# Reading an antibody interface on a HIT domain protein

The starting design is an antibody Fv that sits on a helix and neighbouring loops of its target, a HIT domain-containing protein from Methanomicrobiales. All structures and binding outcomes here are computed predictions, and none has been measured.

Target: MLLANDLAYARFDLYPVSPGHLLLIPFRHVASFFEATEAEQAALLSLVHDARRLLDERYAPDGYNIGVNIGAAAGQSVMHLHVHVIPRYVGDMEDPKGGVRGVIPGRRGY

Starting design: VH: EVQLVESGGGLVQPGGSLRLSCAASGFNVSDSRMSWVRQAPGKGPEWVANINNYDDLTHYVDSVKGRFTISRDNAKNSLYLQMNSLRAEDTAVYYCARGPSPEDKRGYWGQGTLVTVSS VL: DIQMTQSPSSLSASVGDRVTVTCRASEFLFGMLNWYQQKPGKAPKVLIYAANKLQSGVPSRFSGSGSGTDFTLTISSLQPEDFATYYCQQRVLVPYTFGQGTKLEIK

Predicted structure:
């Protein structure tokens, strides 16, 4: 357990897409961000800041994408809430313009 | 056109201090991660320090921690390296460097300034 | 710290040759590796960033490949201006370490 607060903890993704890819996870078994309590949502957001500080110190990334998969249609495969914190580095893909729009690859660009 | 011009190098005795400066043009030092890299005679480059662009978080190679301080002055568009308690092994050409960005994927290095630490 | 090991340490080649230089990292880099060219008395120049991305203005005879821990710089047809020392550098973990270099000399 890399980081934690009262209601959530962080760990590295077992299948990271980039150096330092973190997962932030509530201790309570809840599948959706929308089912998390306000206190749990606040704890997850607080943990995002702690994660960024740790990742900045260790990896000094060039940017971040933060996201959540909710439901099978959005690619959720484990029915326990995972907030992804994905560090980004110049050159890690050919054209990163669009960012999280890339969840639908053909519609990423604009 | 991006340019980085280092200055402040010279001959100094062990235990002495120097302050290196890097004047930037063609971009704002506040928008990029900035670094110092050094190269001792006959050796390869060694990354020394960096300062990130949004919270001024700094990192140092272990051999200079506590002795060197990287900083920048956004108003003067300049990067600095304060070097204290200098040792003979700090003798090197010191380069100021800017990392690539999404808009300009070229990394930029200055031409360097020589620091010689000798009795 | 991530250790970067280059091979060979030096290489003799003729104009027109295909030249390959390798770089191995002690840890997985996710492709975050740069290649530099340095001529005597000059600052290093970026050739390749992110393992295989050609820096603007660098001739297409240069290419980079590799993933994980093993990376290669290739010059497809060596030119007189390519005789230099080449360095790799990892961009994953502070401190951002360089390889020891490969000196490419004219035969």
């Amino acid at each position: 357990m890399l980081l934690a607060n009262d209601l959530a903890y962080a760990r590295f993704d077992l299948y990271p897409v980039s150096p330092g890819h973190l997962l932030l996870i509530p201790f309570r078994h809840v599948a959706s961000f929308f089912e998390a309590t306000e206190a749990e949502q606040a704890a997850l957001l607080s943990l995002v800041h702690d994660a960024r500080r740790l990742l900045d110190e260790r990896y000094a990334p060039d940017g971040y994408n933060i996201g959540v998969n909710i439901g099978a249609a959005a690619g959720q495969s484990v029915m326990h809430l995972h907030v992804h914190v994905i560090p980004r580095y110049v050159g890690d893909m050919e054209d990163p313009k669009g960012g999280v729009r890339g969840v639908i690859p053909g519609r990423r660009g604009y | 056109e991006v340019q980085l011009v280092e200055s402040g190098g010279g001959l100094v005795q062990p235990g002495g201090s120097l302050r290196l400066s890097c004047a930037a043009s063609g971009f704002n030092v506040s928008d990029s991660r900035m670094s110092w890299v050094r190269q001792a005679p006959g050796k390869g480059p060694e990354w020394v320090a960096n300062i990130n662009n949004y919270d001024d978080l700094t990192h140092y190679v272990d051999s200079v921690k506590g002795r060197f301080t990287i900083s920048r002055d956004n108003a003067k568009n300049s990067l600095y390296l304060q070097m204290n308690s200098l040792r003979a092994e700090d003798t090197a050409v010191y380069y100021c460097a800017r990392g690539p960005s999404p808009e300009d994927k070229r990394g930029y290095w200055g031409q360097g300034t020589l620091v010689t630490v000798s009795s | 710290d991530i250790q970067m090991t280059q091979s060979p340490s030096s290489l003799s080649a003729s104009v027109g040759d295909r030249v390959t230089v390798t770089c191995r990292a002690s840890e997985f880099l996710f492709g975050m590796l740069n290649w530099y060219q340095q001529k005597p008395g000059k600052a290093p120049k970026v050739l390749i960033y992110a393992a295989n991305k050609l820096q603007s203005g660098v001739p297409s005879r240069f290419s980079g490949s590799g993933s994980g821990t093993d990376f290669t710089l290739t010059i497809s047809s060596l030119q007189p201006e390519d005789f230099a020392t080449y360095y790799c550098q990892q961009r994953v973990l502070v401190p951002y370490t360089f390889g020891q270099g490969t000196k490419l000399e004219i035969k």

Numbering is sequential along each chain, not by an antibody scheme. Binder residues carry VH or VL, and all others belong to the target.

CDR-H2 lies against the helix at D56 and E57, while CDR-L3 meets R58, Y59 and A60. VH R33 and VL R91 both form salt bridges with D62. CDR-L1 covers the loop from P16 to P19 and reaches Y89, and CDR-H3 and CDR-L2 touch V90 and G91, respectively. Each mutant is compared with the parent sequence, meaning the best design so far.

## 1. VH R33M

What happens when this CDR-H1 arginine becomes methionine? Predicted affinity is much lower. The arginine packs on A60, hydrogen-bonds to its backbone and pairs with D62, whereas the mutant has no reliable pose. Methionine is long but neutral, so the lost polar interactions are the likely cause.

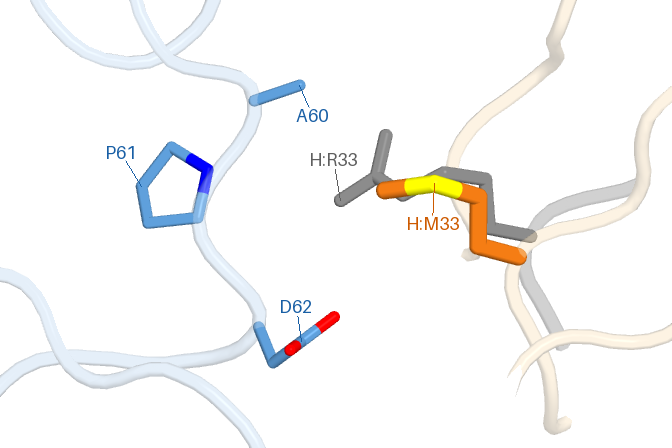
VH R33M near A60, P61 and D62, with the old side chain gray, the new one orange and target residues blue. In every panel, a dashed line is a polar contact in that particular model; the text counts only contacts that most of the models share.

## 2. VL L93K

How does lysine fare at this CDR-L3 position? It is predicted to impair binding severely. Leucine rests against R58 and Y59, and with lysine the Fv cannot be placed with confidence. A positive charge beside R58 is plausibly a poor substitute for nonpolar packing.

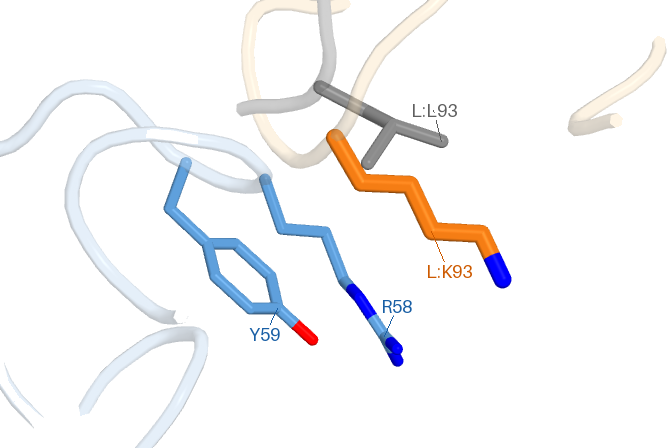
VL L93K beside R58 and Y59.

## 3. VL F30W

What does a larger ring do in CDR-L1? Predicted affinity is about the same, so the parent sequence stays. Phenylalanine covers P16, V17, S18 and P19. Tryptophan keeps these except V17, while VL M32 loses touch with D92. Either ring seems to suit the prolines, which often stack on aromatic faces.

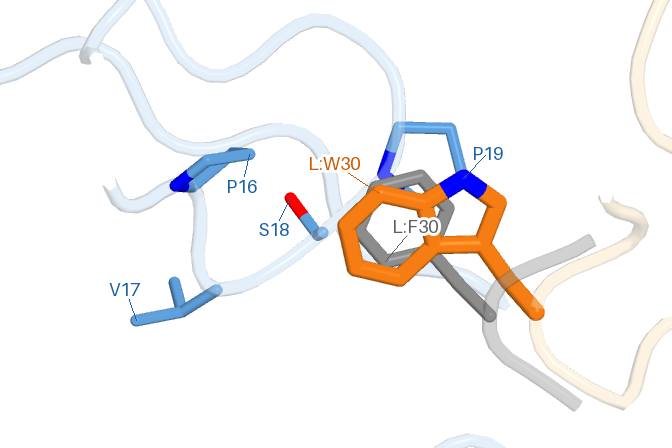
VL F30W against P16, V17, S18 and P19.

## 4. VL L93I

Does it matter which isomer sits here? Isoleucine is predicted to impair binding, though less than lysine. Leucine's fit against R58 and Y59 gives way to an uncertain pose. Isoleucine is similarly nonpolar but branches nearer the backbone, suggesting that shape matters too.

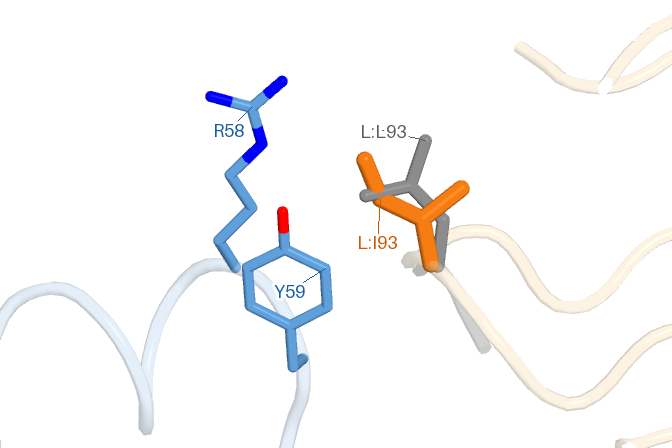
VL L93I next to R58 and Y59.

## 5. VL F30Y

What comes of adding a hydroxyl to the ring? Predicted affinity is far lower, and no dependable pose remains on the P16 to P19 loop. Since tryptophan is tolerated, bulk alone is an unlikely reason. The polar tip may end up buried without a partner.

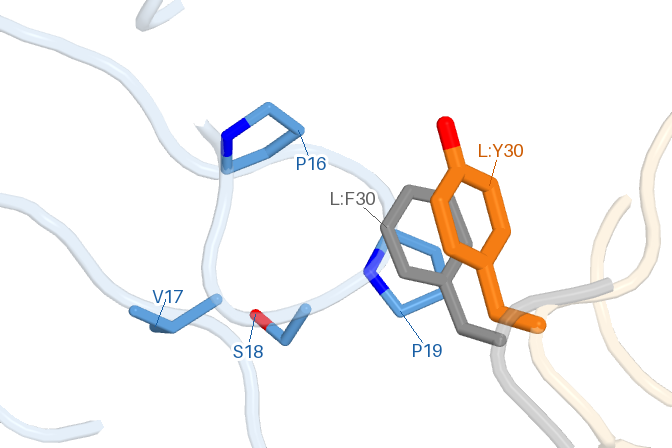
VL F30Y at the loop of P16, V17, S18 and P19.

## 6. VL F30V

And valine at the same position? The replacement is predicted to impair binding greatly, leaving the Fv's placement uncertain. Valine is nonpolar, but probably too short to cover P16 through P19 as the ring does.

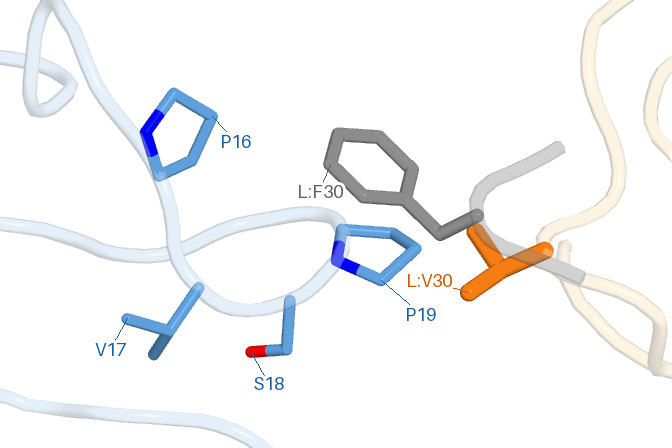
VL F30V facing P16, V17, S18 and P19.

## 7. VL L29I

How does the neighbouring CDR-L1 leucine respond to isoleucine? Predicted affinity hardly moves, and the parent sequence is retained. Leucine only grazes P19, and isoleucine has no consistent contact, so there seems little to gain or lose.

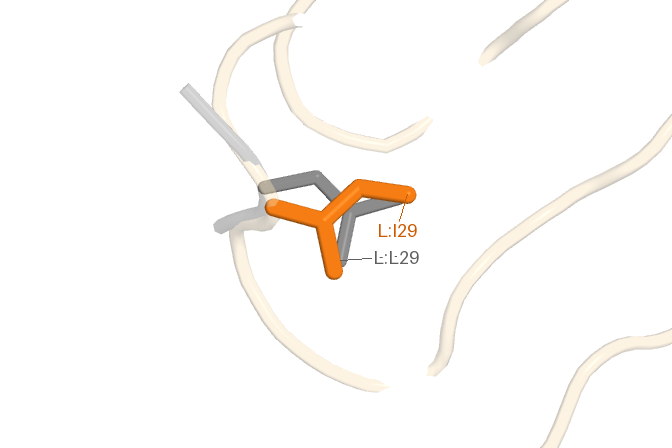
VL L29I, with no target residue near enough to draw.

## 8. VL F30P

What does proline do in place of phenylalanine? Predicted affinity is much lower, with no trustworthy pose. Proline removes the broad face that covers P16 through P19, and its constrained backbone may also reshape CDR-L1.

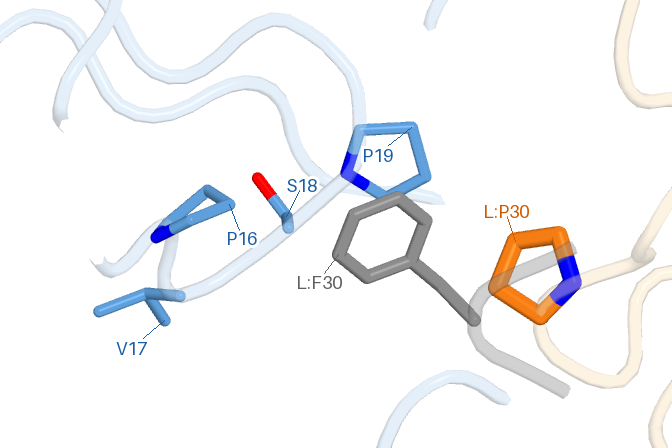
VL F30P opposite P16, V17, S18 and P19.

## 9. VL Y96W

What follows when this CDR-L3 tyrosine becomes tryptophan? The replacement is predicted to improve binding, and it enters the parent sequence. Tyrosine's hydrogen bond to the Y59 backbone disappears, but tryptophan packs on A60, and VL V94 now rests against R58 and Y59. The added packing appears to outweigh the lost bond.

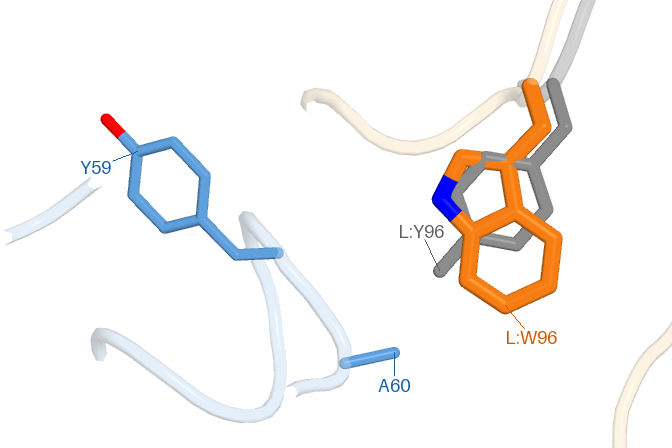
VL Y96W beside Y59 and A60.

## 10. VL R91L

How does leucine compare with this CDR-L3 arginine? Predicted affinity is lower. Arginine hydrogen-bonds to the backbone of Y59 and A60, pairs with D62 and packs on Y89, while leucine makes no lasting contact.

The effect spreads: VL M32 shifts from D92 to P19, VL A50 leaves G91, and VL K53 loses its salt bridge with E94. The arginine may therefore help seat the whole light chain.

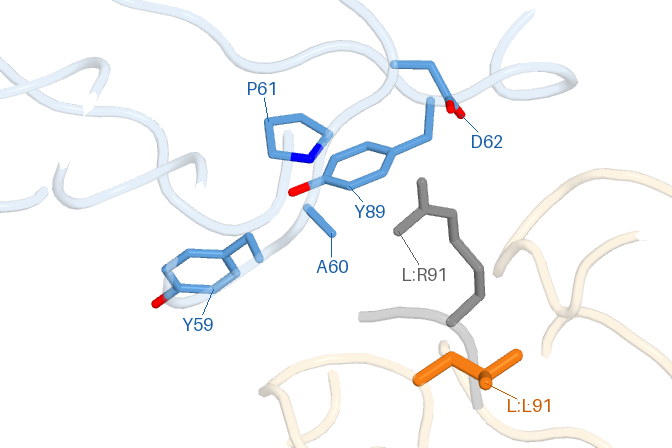
VL R91L among Y59, A60, P61, D62 and Y89.

## 11. VL R91N

What about a polar amide there? Asparagine is predicted to impair binding sharply. It holds none of arginine's contacts, and the surrounding changes match those with leucine. It is probably too short and lacks the charge for D62, although the contacts do not explain why it fares worse than leucine.

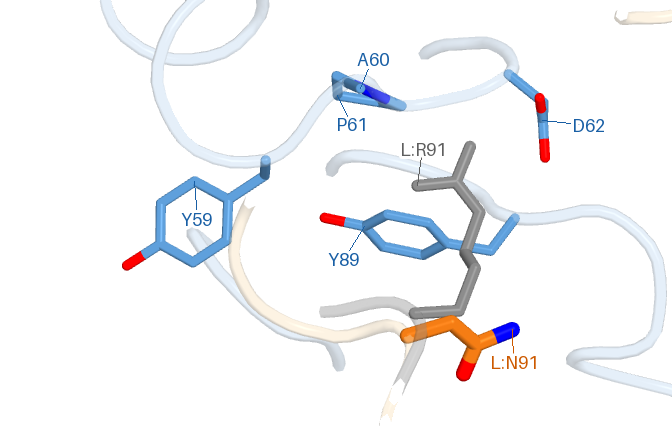
VL R91N with Y59, A60, P61, D62 and Y89.

## 12. VL V94A

What happens when this CDR-L3 valine is trimmed to alanine? Predicted affinity is higher, and the replacement is carried forward. Alanine keeps the backbone-to-backbone hydrogen bond and packing with R58, but gives up Y59, which VL W96 now touches.

VH L57 also gains R53 and VL Y49 gains V90, while VH R33 loses its bonds to A60, P61 and D62. The benefit may come from this wider resettling, though no single contact explains it.

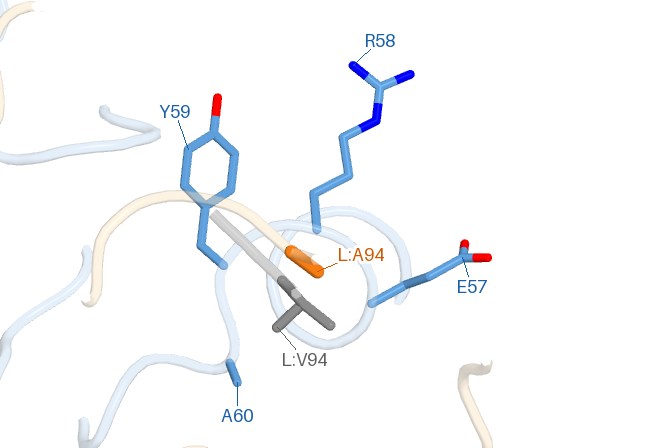
VL V94A along E57, R58, Y59 and A60.

## 13. VL R91N

How does asparagine fare now that the parent sequence includes VL V94A? Predicted affinity is again far lower, this time without a credible pose. Arginine's links to Y59, A60, D62 and Y89 appear just as necessary in this background.

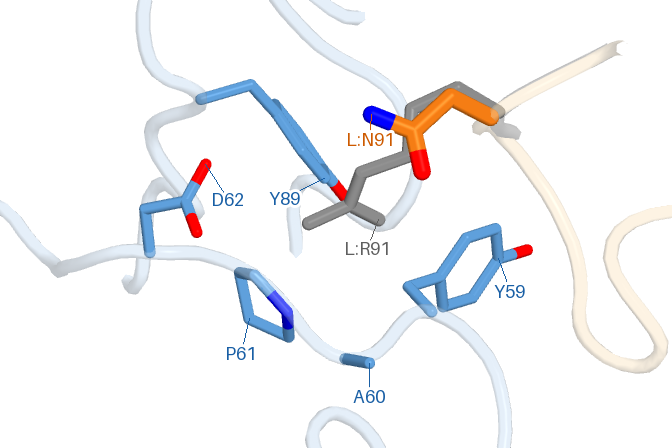
VL R91N in the newer background, near Y59, A60, P61, D62 and Y89.

## 14. VL M32L

What does leucine bring in place of this CDR-L1 methionine? It is predicted to improve binding and joins the parent sequence. Methionine packs on Y89 and D92, whereas leucine packs on Y89 and P19. Trading a charged neighbour for a proline ring plausibly suits a nonpolar side chain.

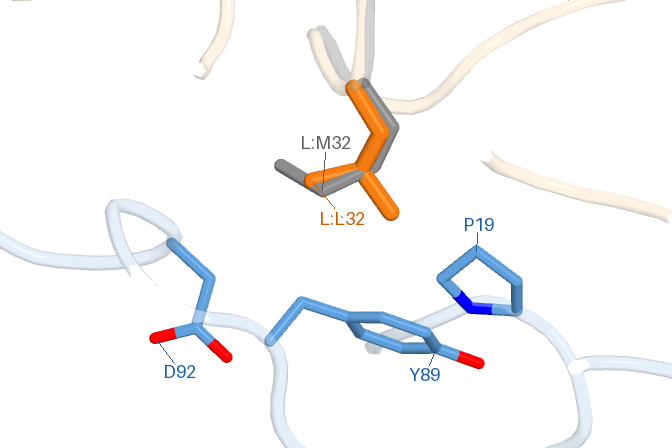
VL M32L with P19, Y89 and D92.

## 15. VL A94I

What if this alanine grows into isoleucine? Predicted affinity is essentially unchanged, so alanine stays. The backbone bond to R58 persists, and isoleucine packs on R58 and Y59. VL W96 loses Y59, while VH H59 gains a hydrogen bond to D56. These changes may cancel, and small size alone seems not to explain alanine's earlier gain.

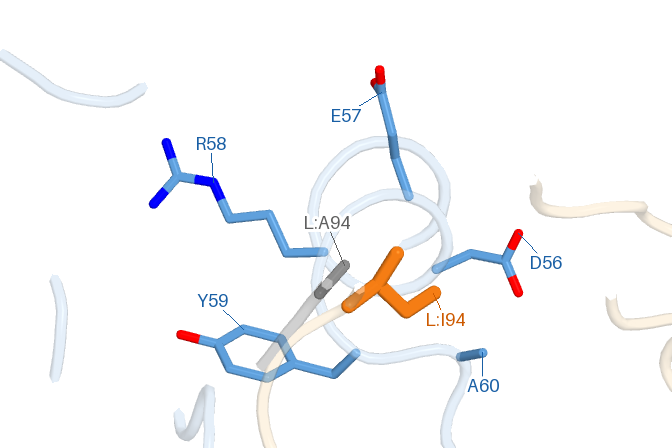
VL A94I along D56, E57, R58, Y59 and A60.

## 16. VL R91K

How does lysine, also positive, compare with arginine? Predicted affinity is much lower. Lysine only brushes Y59 and loses the backbone bonds, the D62 salt bridge and the Y89 packing, although VH P100 gains contact with V90. Charge alone appears insufficient: arginine's flat guanidinium group can donate hydrogen bonds to several partners at once.

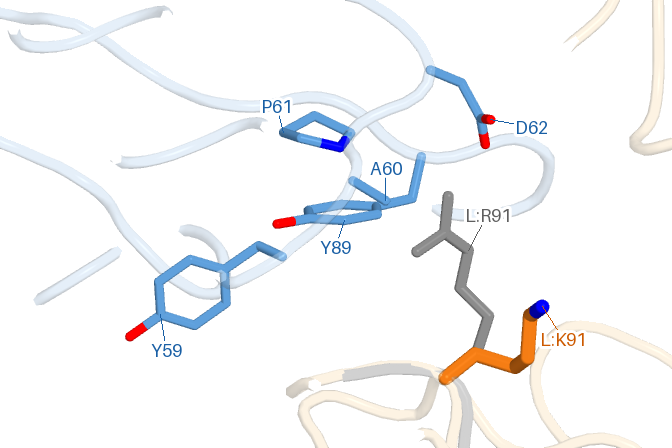
VL R91K among Y59, A60, P61, D62 and Y89.

## 17. VH Y54H

What does histidine change at this CDR-H2 position? Predicted affinity stays about level, and the replacement is not kept. Tyrosine by now packs on R52, while histidine only skims R52 and D56. That packing probably contributes little.

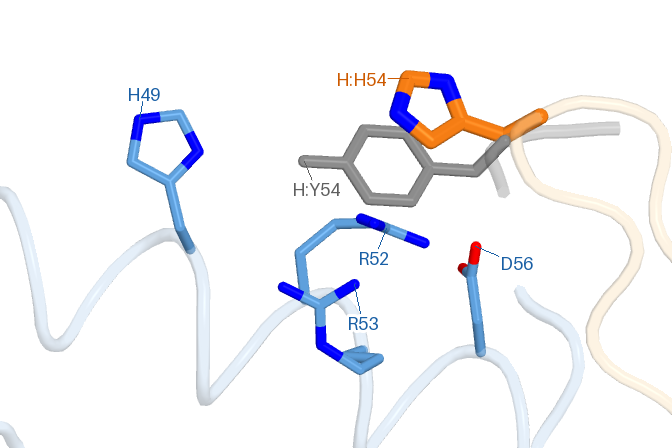
VH Y54H near H49, R52, R53 and D56.

## What the predictions favor

The best design carries VL M32L+V94A+Y96W. Its predicted affinity is far higher than that of the starting design, and its interface is modelled with confidence.

Final design: VH: EVQLVESGGGLVQPGGSLRLSCAASGFNVSDSRMSWVRQAPGKGPEWVANINNYDDLTHYVDSVKGRFTISRDNAKNSLYLQMNSLRAEDTAVYYCARGPSPEDKRGYWGQGTLVTVSS VL: DIQMTQSPSSLSASVGDRVTVTCRASEFLFGLLNWYQQKPGKAPKVLIYAANKLQSGVPSRFSGSGSGTDFTLTISSLQPEDFATYYCQQRVLAPWTFGQGTKLEIK

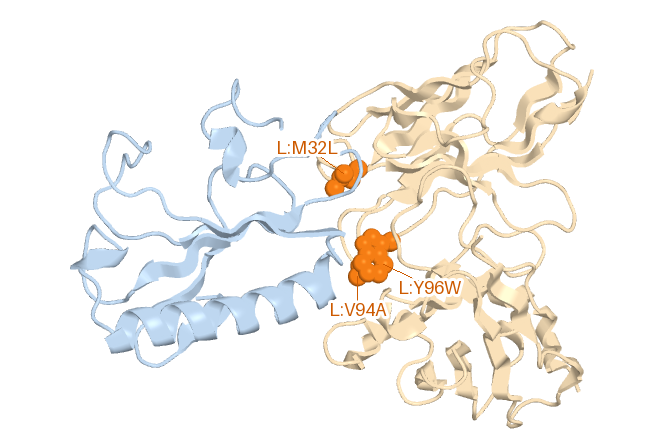
The final complex, with the target pale blue, the binder pale orange and side chains that differ from the start as orange spheres.

The predictions favor arginine at VL 91, joining D62 to the backbone of Y59 and A60. Around it they favor well-fitted nonpolar side chains: phenylalanine or tryptophan at VL 30 over the proline loop, leucine at VL 32 against P19 and Y89, leucine at VL 93 against R58 and Y59, and tryptophan at VL 96 on Y59 and A60.

VL 94 bonds to R58 through its backbone, with alanine preferred to valine and comparable to isoleucine. Arginine is favored at VH 33, though this was tested only before its salt bridge moved from D62 to D56. VL 29 and VH 54 each tolerate the replacement tried.

The predictions argue against leucine, asparagine or even lysine at VL 91, methionine at VH 33, tyrosine, valine or proline at VL 30, and lysine or isoleucine at VL 93. At the core of this interface, a chemically similar side chain is often not similar enough.